User: The target is a type II toxin-antitoxin system HicB family antitoxin from Chloroflexota.

Target sequence: MMNSAVALDEAVIPVTVDYLEQDRVYKVSCPMLPGCHAWGRTLDAAIQAMPDNVRAMIAARLANGSPVPTSLAHLRADTRLVIRVVPA

Starting nanobody, numbered sequentially: QVQLQESGGGLVQAGGSLRLSCAASGSTSLILVMGWYRQAPGKEREFVATITKPGDLFYADSVKGRFTISRDNAKNTVYLQMNSLKPEDTAVYYCAVIALSYSRDEGYKRYWGQGTQVTVSS

This is the structural model for those sequences.
Amino acid sequence: MMNSAVALDEAVIPVTVDYLEQDRVYKVSCPMLPGCHAWGRTLDAAIQAMPDNVRAMIAARLANGSPVPTSLAHLRADTRLVIRVVPA
Amino acid sequence: QVQLQESGGGLVQAGGSLRLSCAASGSTSLILVMGWYRQAPGKEREFVATITKPGDLFYADSVKGRFTISRDNAKNTVYLQMNSLKPEDTAVYYCAVIALSYSRDEGYKRYWGQGTQVTVSS
Repeated sequence: MMNSAVALDEAVIPVTVDYLEQDRVYKVSCPMLPGCHAWGRTLDAAIQAMPDNVRAMIAARLANGSPVPTSLAHLRADTRLVIRVVPA
Repeated sequence: QVQLQESGGGLVQAGGSLRLSCAASGSTSLILVMGWYRQAPGKEREFVATITKPGDLFYADSVKGRFTISRDNAKNTVYLQMNSLKPEDTAVYYCAVIALSYSRDEGYKRYWGQGTQVTVSS
């Protein structure tokens, strides 16, 4: 039985993961927003930084007129961004 | 509820430099990006440069290498250092901000300053 709070506003953001051996750092990237990255010494740190970086990249694209996927252009400020690691 | 105050425009000879400033007030914690646009007479307003909350920098191709955007987070102020100015840089320069919006219809809202004139003489 799904709980009555299933109407929570969430958006799933797929990311790919690279480990940069030279720098000993994880890099997560959003394929929907080329150029949108986050770095961390642990994978969890990189993932936790992605929601803010996603919102900032959307805003930067809106500012310079670059395309934003329609599903991302209308995100509400209170929408929870859920990061999902996907294969590269 | 973001207010923007620009300063630093003026008249300068080609090859010269100017530094524009824009101070933001109000709901500044919601700001995702700050930047600059310009509008020359008879032309549409065009993007110049932005800096995002995490610190990513973006420039129009026409200003790369000559203009530098930076910020002072303590003052909620963004700067545009304009070097090697050319007559084609003559325009009204507008500070702009995109912020989170809790409106039911929009997740983002753009705010504009009133503009500052930059005139580059040949």

Advisor: All structures and binding effects here are computed estimates, which only experiments could confirm.

User: The binder's T50, in CDR2, grazes target A63. Does T to V at position 50 favour complex formation?

Advisor: It is predicted to, so this candidate becomes the reference. V50 lightly touches target A60 and A63, and binder F47 gains contact with A63. Replacing a hydroxyl with a methyl probably suits these nonpolar helix residues.

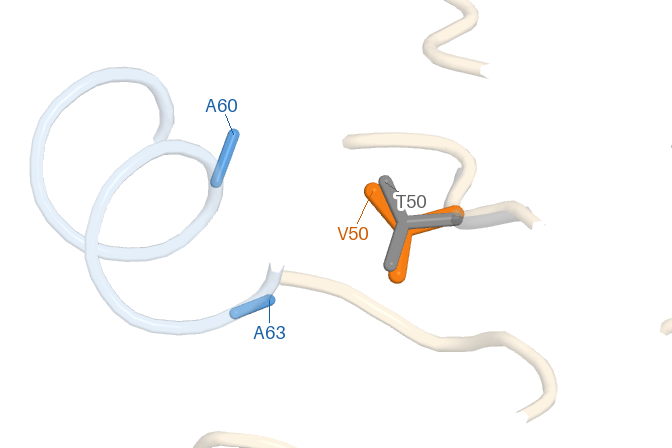
T to V at position 50 beside target A60 and A63, with the old side chain gray, the new one orange and the target blue. Each close-up shows one of several predicted models, with close polar atoms joined by dashes; the text goes by what most predictions agree on, which may be fewer bonds.

User: L100 in CDR3 rests against target A77. Gain, loss or no change from L to V at position 100?

Advisor: A large predicted loss. Valine still reaches A77, so the contacts don't explain the drop.

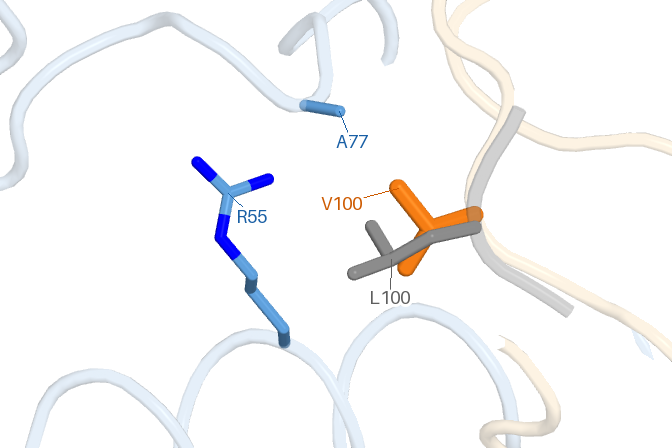
L to V at position 100, with target R55 and A77.

User: Y102 in CDR3 lies against target loop residues A77 and D78. Does Y to T at position 102 raise or lower affinity?

Advisor: It lowers predicted affinity. Threonine makes no lasting contact, though binder R104 now meets target R76. The ring probably supplies reach that threonine lacks.

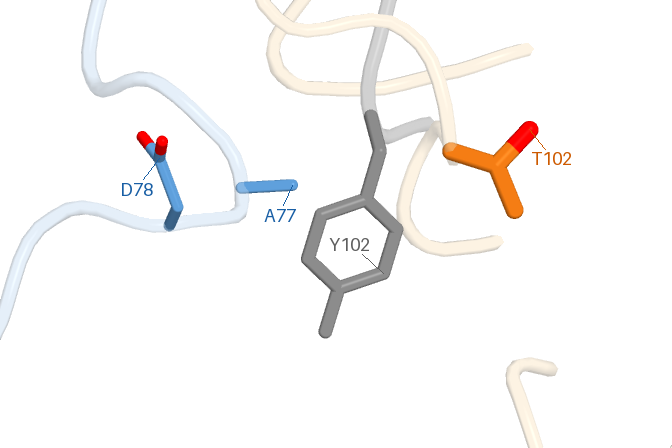
Y to T at position 102, with target A77 and D78.

User: V33 in CDR1 sits against target A59 and A60. Summarise the effect of V to Y at position 33.

Advisor: Greatly reduced predicted binding, with no reliable placement on the target. There is probably no room for a ring so close to the helix.

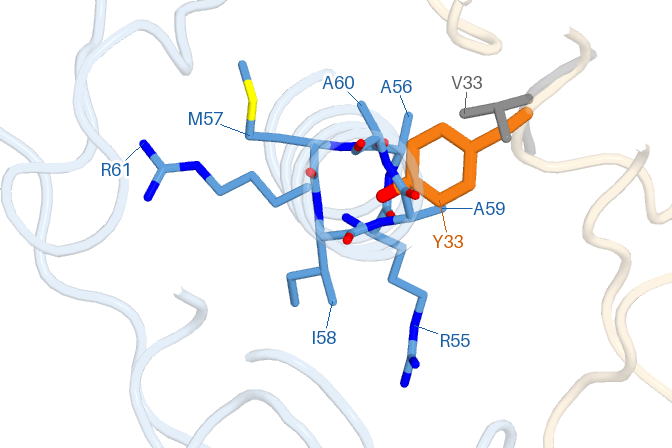
V to Y at position 33, overlaid on the reference pose, with target A59, A60 and neighbours.

User: Y108 in CDR3 contacts target I58 and L62. Which binds more tightly, the reference or a candidate with Y to F at position 108?

Advisor: The candidate is predicted to, and it becomes the reference. F108 keeps both contacts and adds target A59. This hydrophobic patch likely prefers a ring without a hydroxyl.

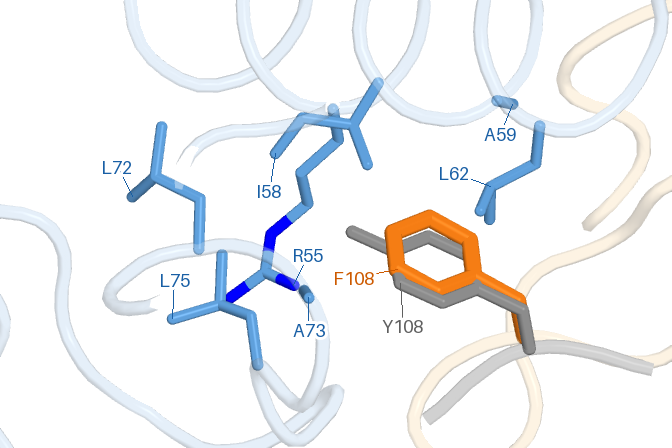
Y to F at position 108, with target I58, A59 and L62.

User: T52 in CDR2 brushes target A56 and A60, while E106 in CDR3 has no stable partner. Is the complex favoured by T to S at position 52 with E to D at position 106?

Advisor: Favoured, in the prediction, and both edits enter the reference. S52 brushes only A56, D106 meets target H74, and binder G107 forms a backbone-to-backbone hydrogen bond with target L75. CDR3 may fit the target loop better, but neither edit can be credited alone.

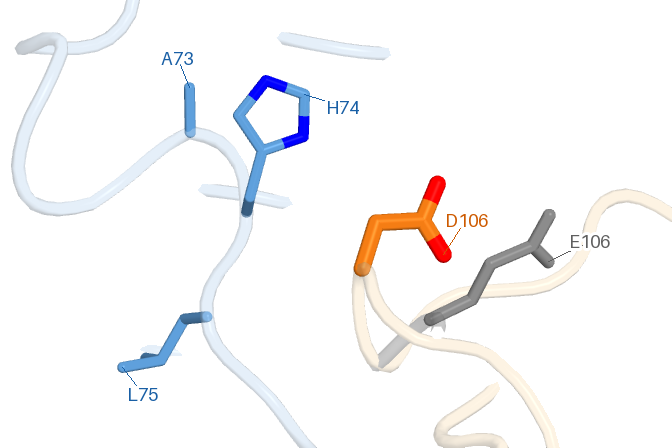
E to D at position 106, with target A73, H74 and L75.

User: P54 in CDR2 touches target N53 and A56, and G107 makes that backbone bond. Gain or loss from P to W at position 54 with G to S at position 107?

Advisor: A large computed loss, leaving no trustworthy pose. Tryptophan might crowd the helix, or serine might distort CDR3; the pair doesn't reveal which.

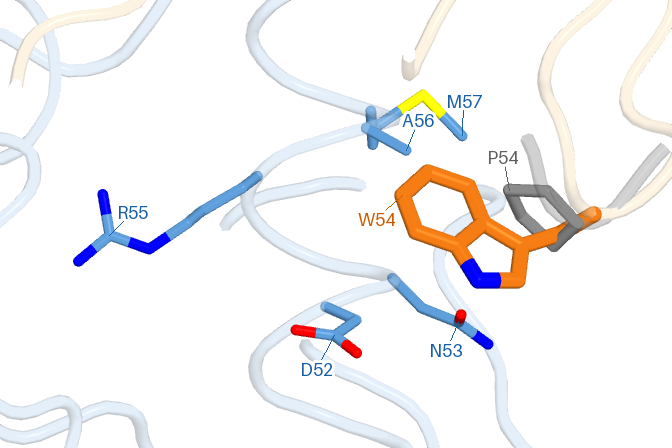
P to W at position 54, overlaid on the reference pose, with target N53, A56 and neighbours.

User: F108 covers target I58, A59 and L62. Does F to H at position 108 gain or lose affinity?

Advisor: It is expected to lose a great deal, and the complex has no dependable pose. A smaller, more polar ring likely suits this hydrophobic patch poorly.

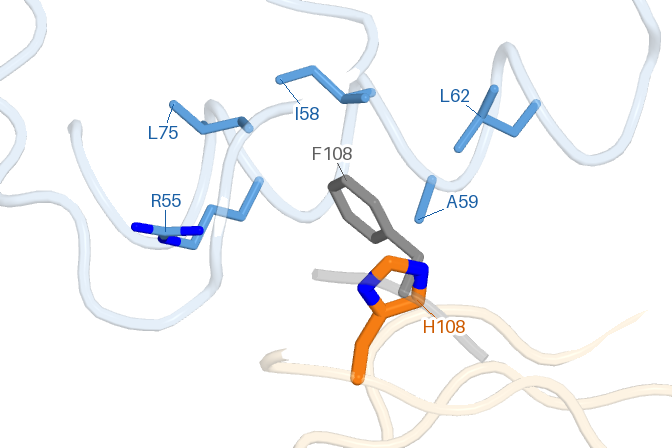
F to H at position 108, overlaid on the reference pose, with target I58, A59 and L62.

User: Back at V33, against target A59 and A60, what is the consequence of V to P at position 33?

Advisor: Sharply reduced predicted binding, with no convincing arrangement of the two proteins. Proline is small, but it restricts the backbone and removes an amide hydrogen, which may disturb the binder's local fold.

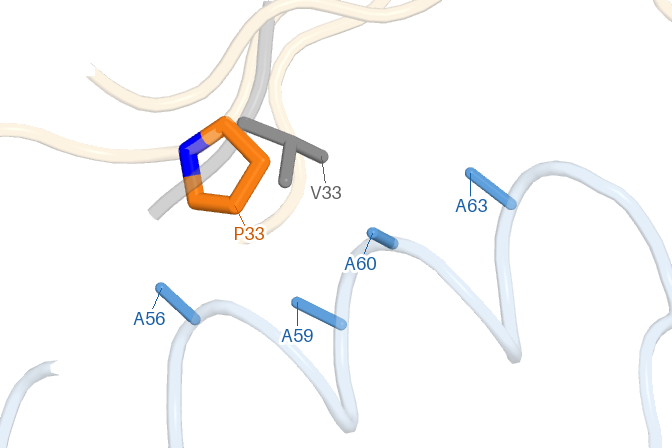
V to P at position 33, overlaid on the reference pose, with target A56, A59, A60 and A63.

User: Besides V33 on those alanines, D105 in CDR3 forms a salt bridge with target R76. How does V to A at position 33 with D to K at position 105 compare with the reference?

Advisor: The reference is predicted to bind more tightly. A33 keeps only A59, and K105 merely skims target H74, L75 and R76. Binder V50, S52 and D56 gain contact with target A60, A56 and M57, respectively. Thinner packing, the lost salt bridge or both could be responsible.

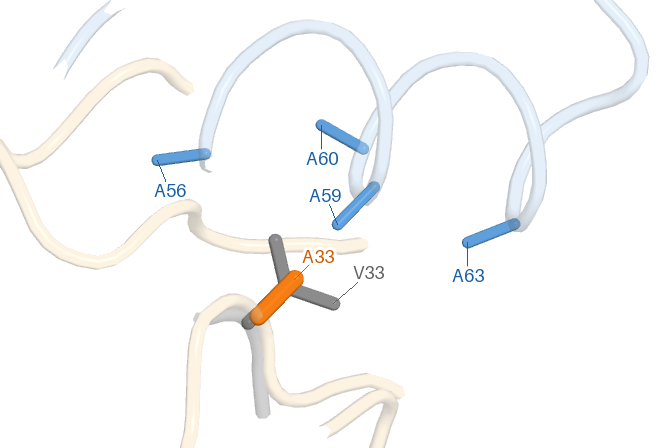
V to A at position 33, with target A56, A59, A60 and A63.

User: L32 in CDR1 lies on target R55, A56 and A59. Does L to I at position 32 favour or disfavour the complex?

Advisor: The model strongly disfavours it. I32 misses A56, and the binder loses the contacts of F47 with target A63 and I98 with target L62. The G107 backbone bond also goes, though binder S101 forms one with target A77. Branching nearer the backbone may unsettle the wider fit.

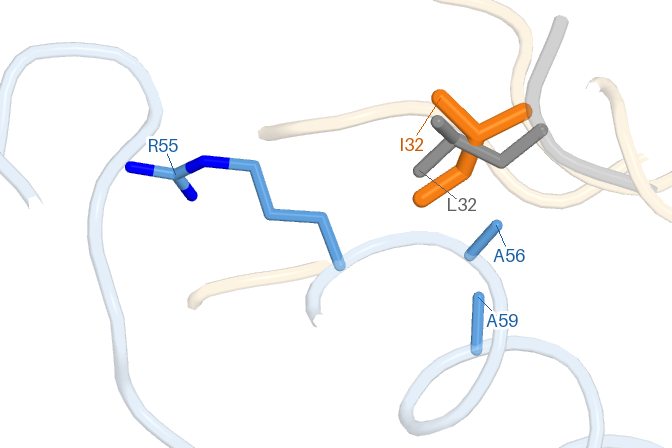
L to I at position 32, with target R55, A56 and A59.

User: V33 meets target A59 and A60, and F58 in CDR2 meets target M57 and A60. Any change from V to K at position 33 with F to L at position 58?

Advisor: A large predicted loss, with no credible pose. A long, charged lysine probably fits the alanines badly, but losing the ring at 58 may also matter.

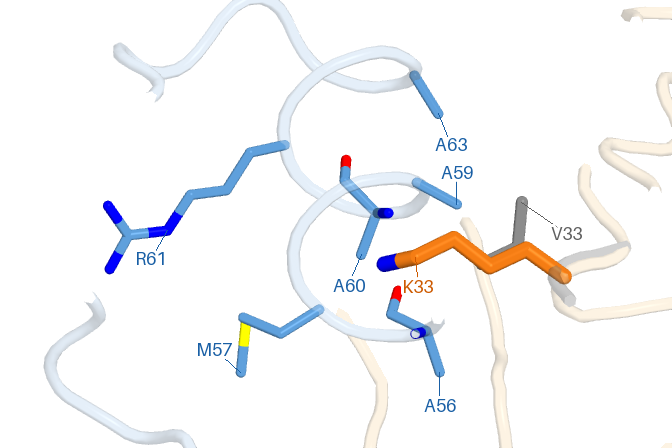
V to K at position 33, overlaid on the reference pose, with target A59, A60 and neighbours.

User: With F108 on target I58, A59 and L62, does F to M at position 108 raise or lower affinity?

Advisor: Predicted affinity falls steeply, and the binder's placement becomes uncertain. Methionine is nonpolar but flexible. Together with tyrosine and histidine, it suggests the patch needs a rigid ring as well as hydrophobicity.

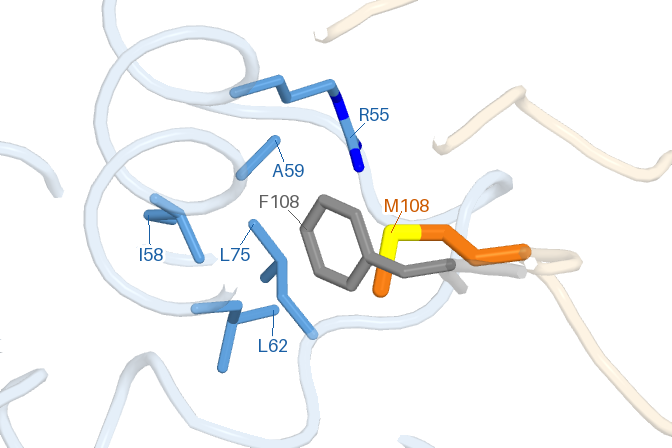
F to M at position 108, overlaid on the reference pose, with target I58, A59 and L62.

User: L32 touches target R55, A56 and A59. Summarise the effect of L to F at position 32.

Advisor: Reduced predicted binding, though less severely than with isoleucine. F32 keeps R55 and A56 but trades A59 for target D52. Binder K53 gains a salt bridge to D52, and F108 reaches R55. Both replacements lose a helix alanine, suggesting that leucine's shape matters.

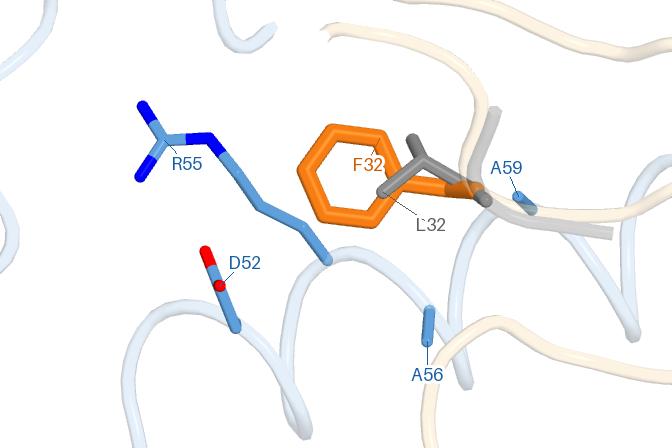
L to F at position 32, with target D52, R55, A56 and A59.

User: G107 bonds to the backbone of target L75. Which binds more tightly, the reference or G to N at position 107?

Advisor: The reference, by a wide predicted margin. N107 hydrogen-bonds to the backbone of target H74 and touches L75 and R76, but the binder shifts. Glycine probably permits a close backbone pairing that a side chain disrupts, which would also fit the candidate containing S107.

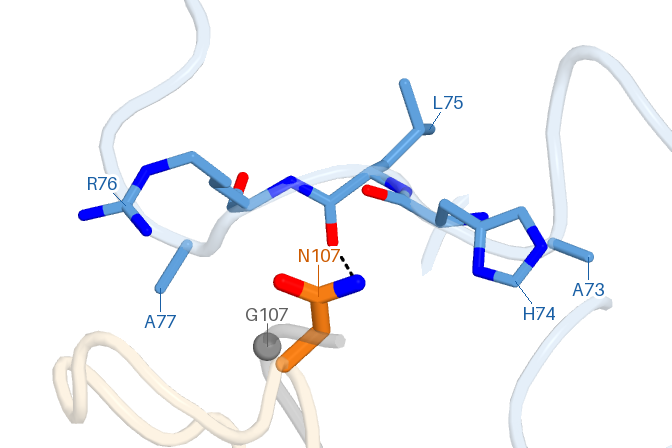
G to N at position 107, with target H74, L75 and R76.

User: P54 contacts target N53 and A56, and R104 in CDR3 grazes target R76. Is the complex favoured by P to T at position 54 with R to D at position 104?

Advisor: It is heavily disfavoured in the prediction. T54 keeps only N53, and D104 still just grazes R76 despite their opposite charges. Losing proline's packing or rigidity may matter, but the edits can't be separated.

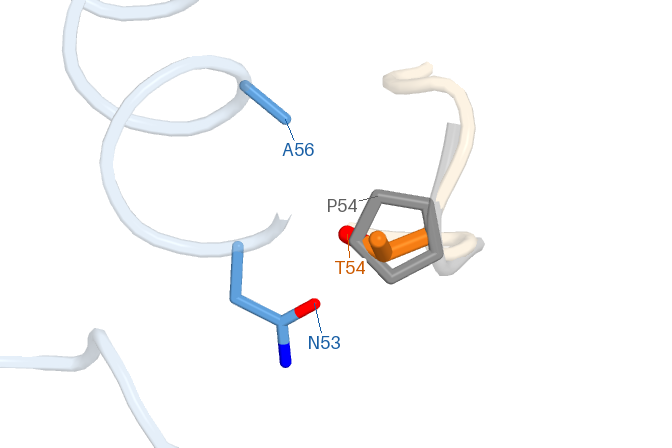
P to T at position 54, with target N53 and A56.

User: D106 rests on target H74. Gain, loss or no change from D to S at position 106?

Advisor: Essentially no predicted change, so the reference stays. S106 has no persistent contact, while binder R104 gains a backbone hydrogen bond with target R76. The H74 contact appears dispensable, or the new bond offsets it.

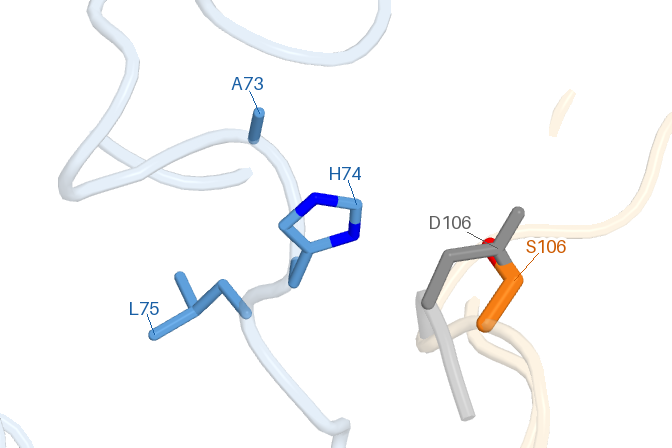
D to S at position 106, with target A73, H74 and L75.

User: Which design is best overall?

Advisor: The one combining T to V at position 50, T to S at position 52, E to D at position 106 and Y to F at position 108. Its modelled interface is confident, and its predicted binding is far better than the starting design's.

Final sequence: QVQLQESGGGLVQAGGSLRLSCAASGSTSLILVMGWYRQAPGKEREFVAVISKPGDLFYADSVKGRFTISRDNAKNTVYLQMNSLKPEDTAVYYCAVIALSYSRDDGFKRYWGQGTQVTVSS

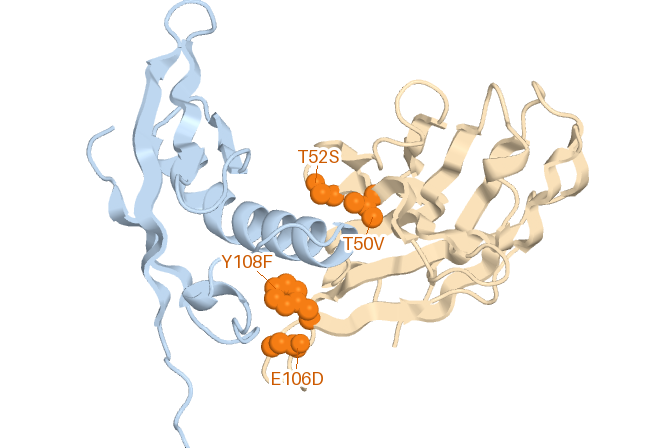
The final complex, with the target pale blue, the binder pale orange and the changed side chains as orange spheres.

User: What does this target want from a binder?

Advisor: The predictions favour close, nonpolar packing along the target's helix from N53 to N64. On the binder, that means leucine at 32, compact valines at 33 and 50, and a phenylalanine ring at 108. P54, F58, I98 and framework F47 extend that surface, while framework Y37 and CDR3's R110 hydrogen-bond to the helix backbone, though none of these is tested alone.

Along the target's loop from H74 to D78, the predictions favour leucine at binder position 100, a large side chain such as tyrosine at 102, and glycine at 107 for backbone pairing. The D105 salt bridge may help, and 106 accepts aspartate or serine.

They argue against bulk or proline at 33, reshaping 32, shortening 100 or 102, adding a side chain at 107, and polar or flexible replacements at 108. New contacts elsewhere often fail to make up for disturbing this fit.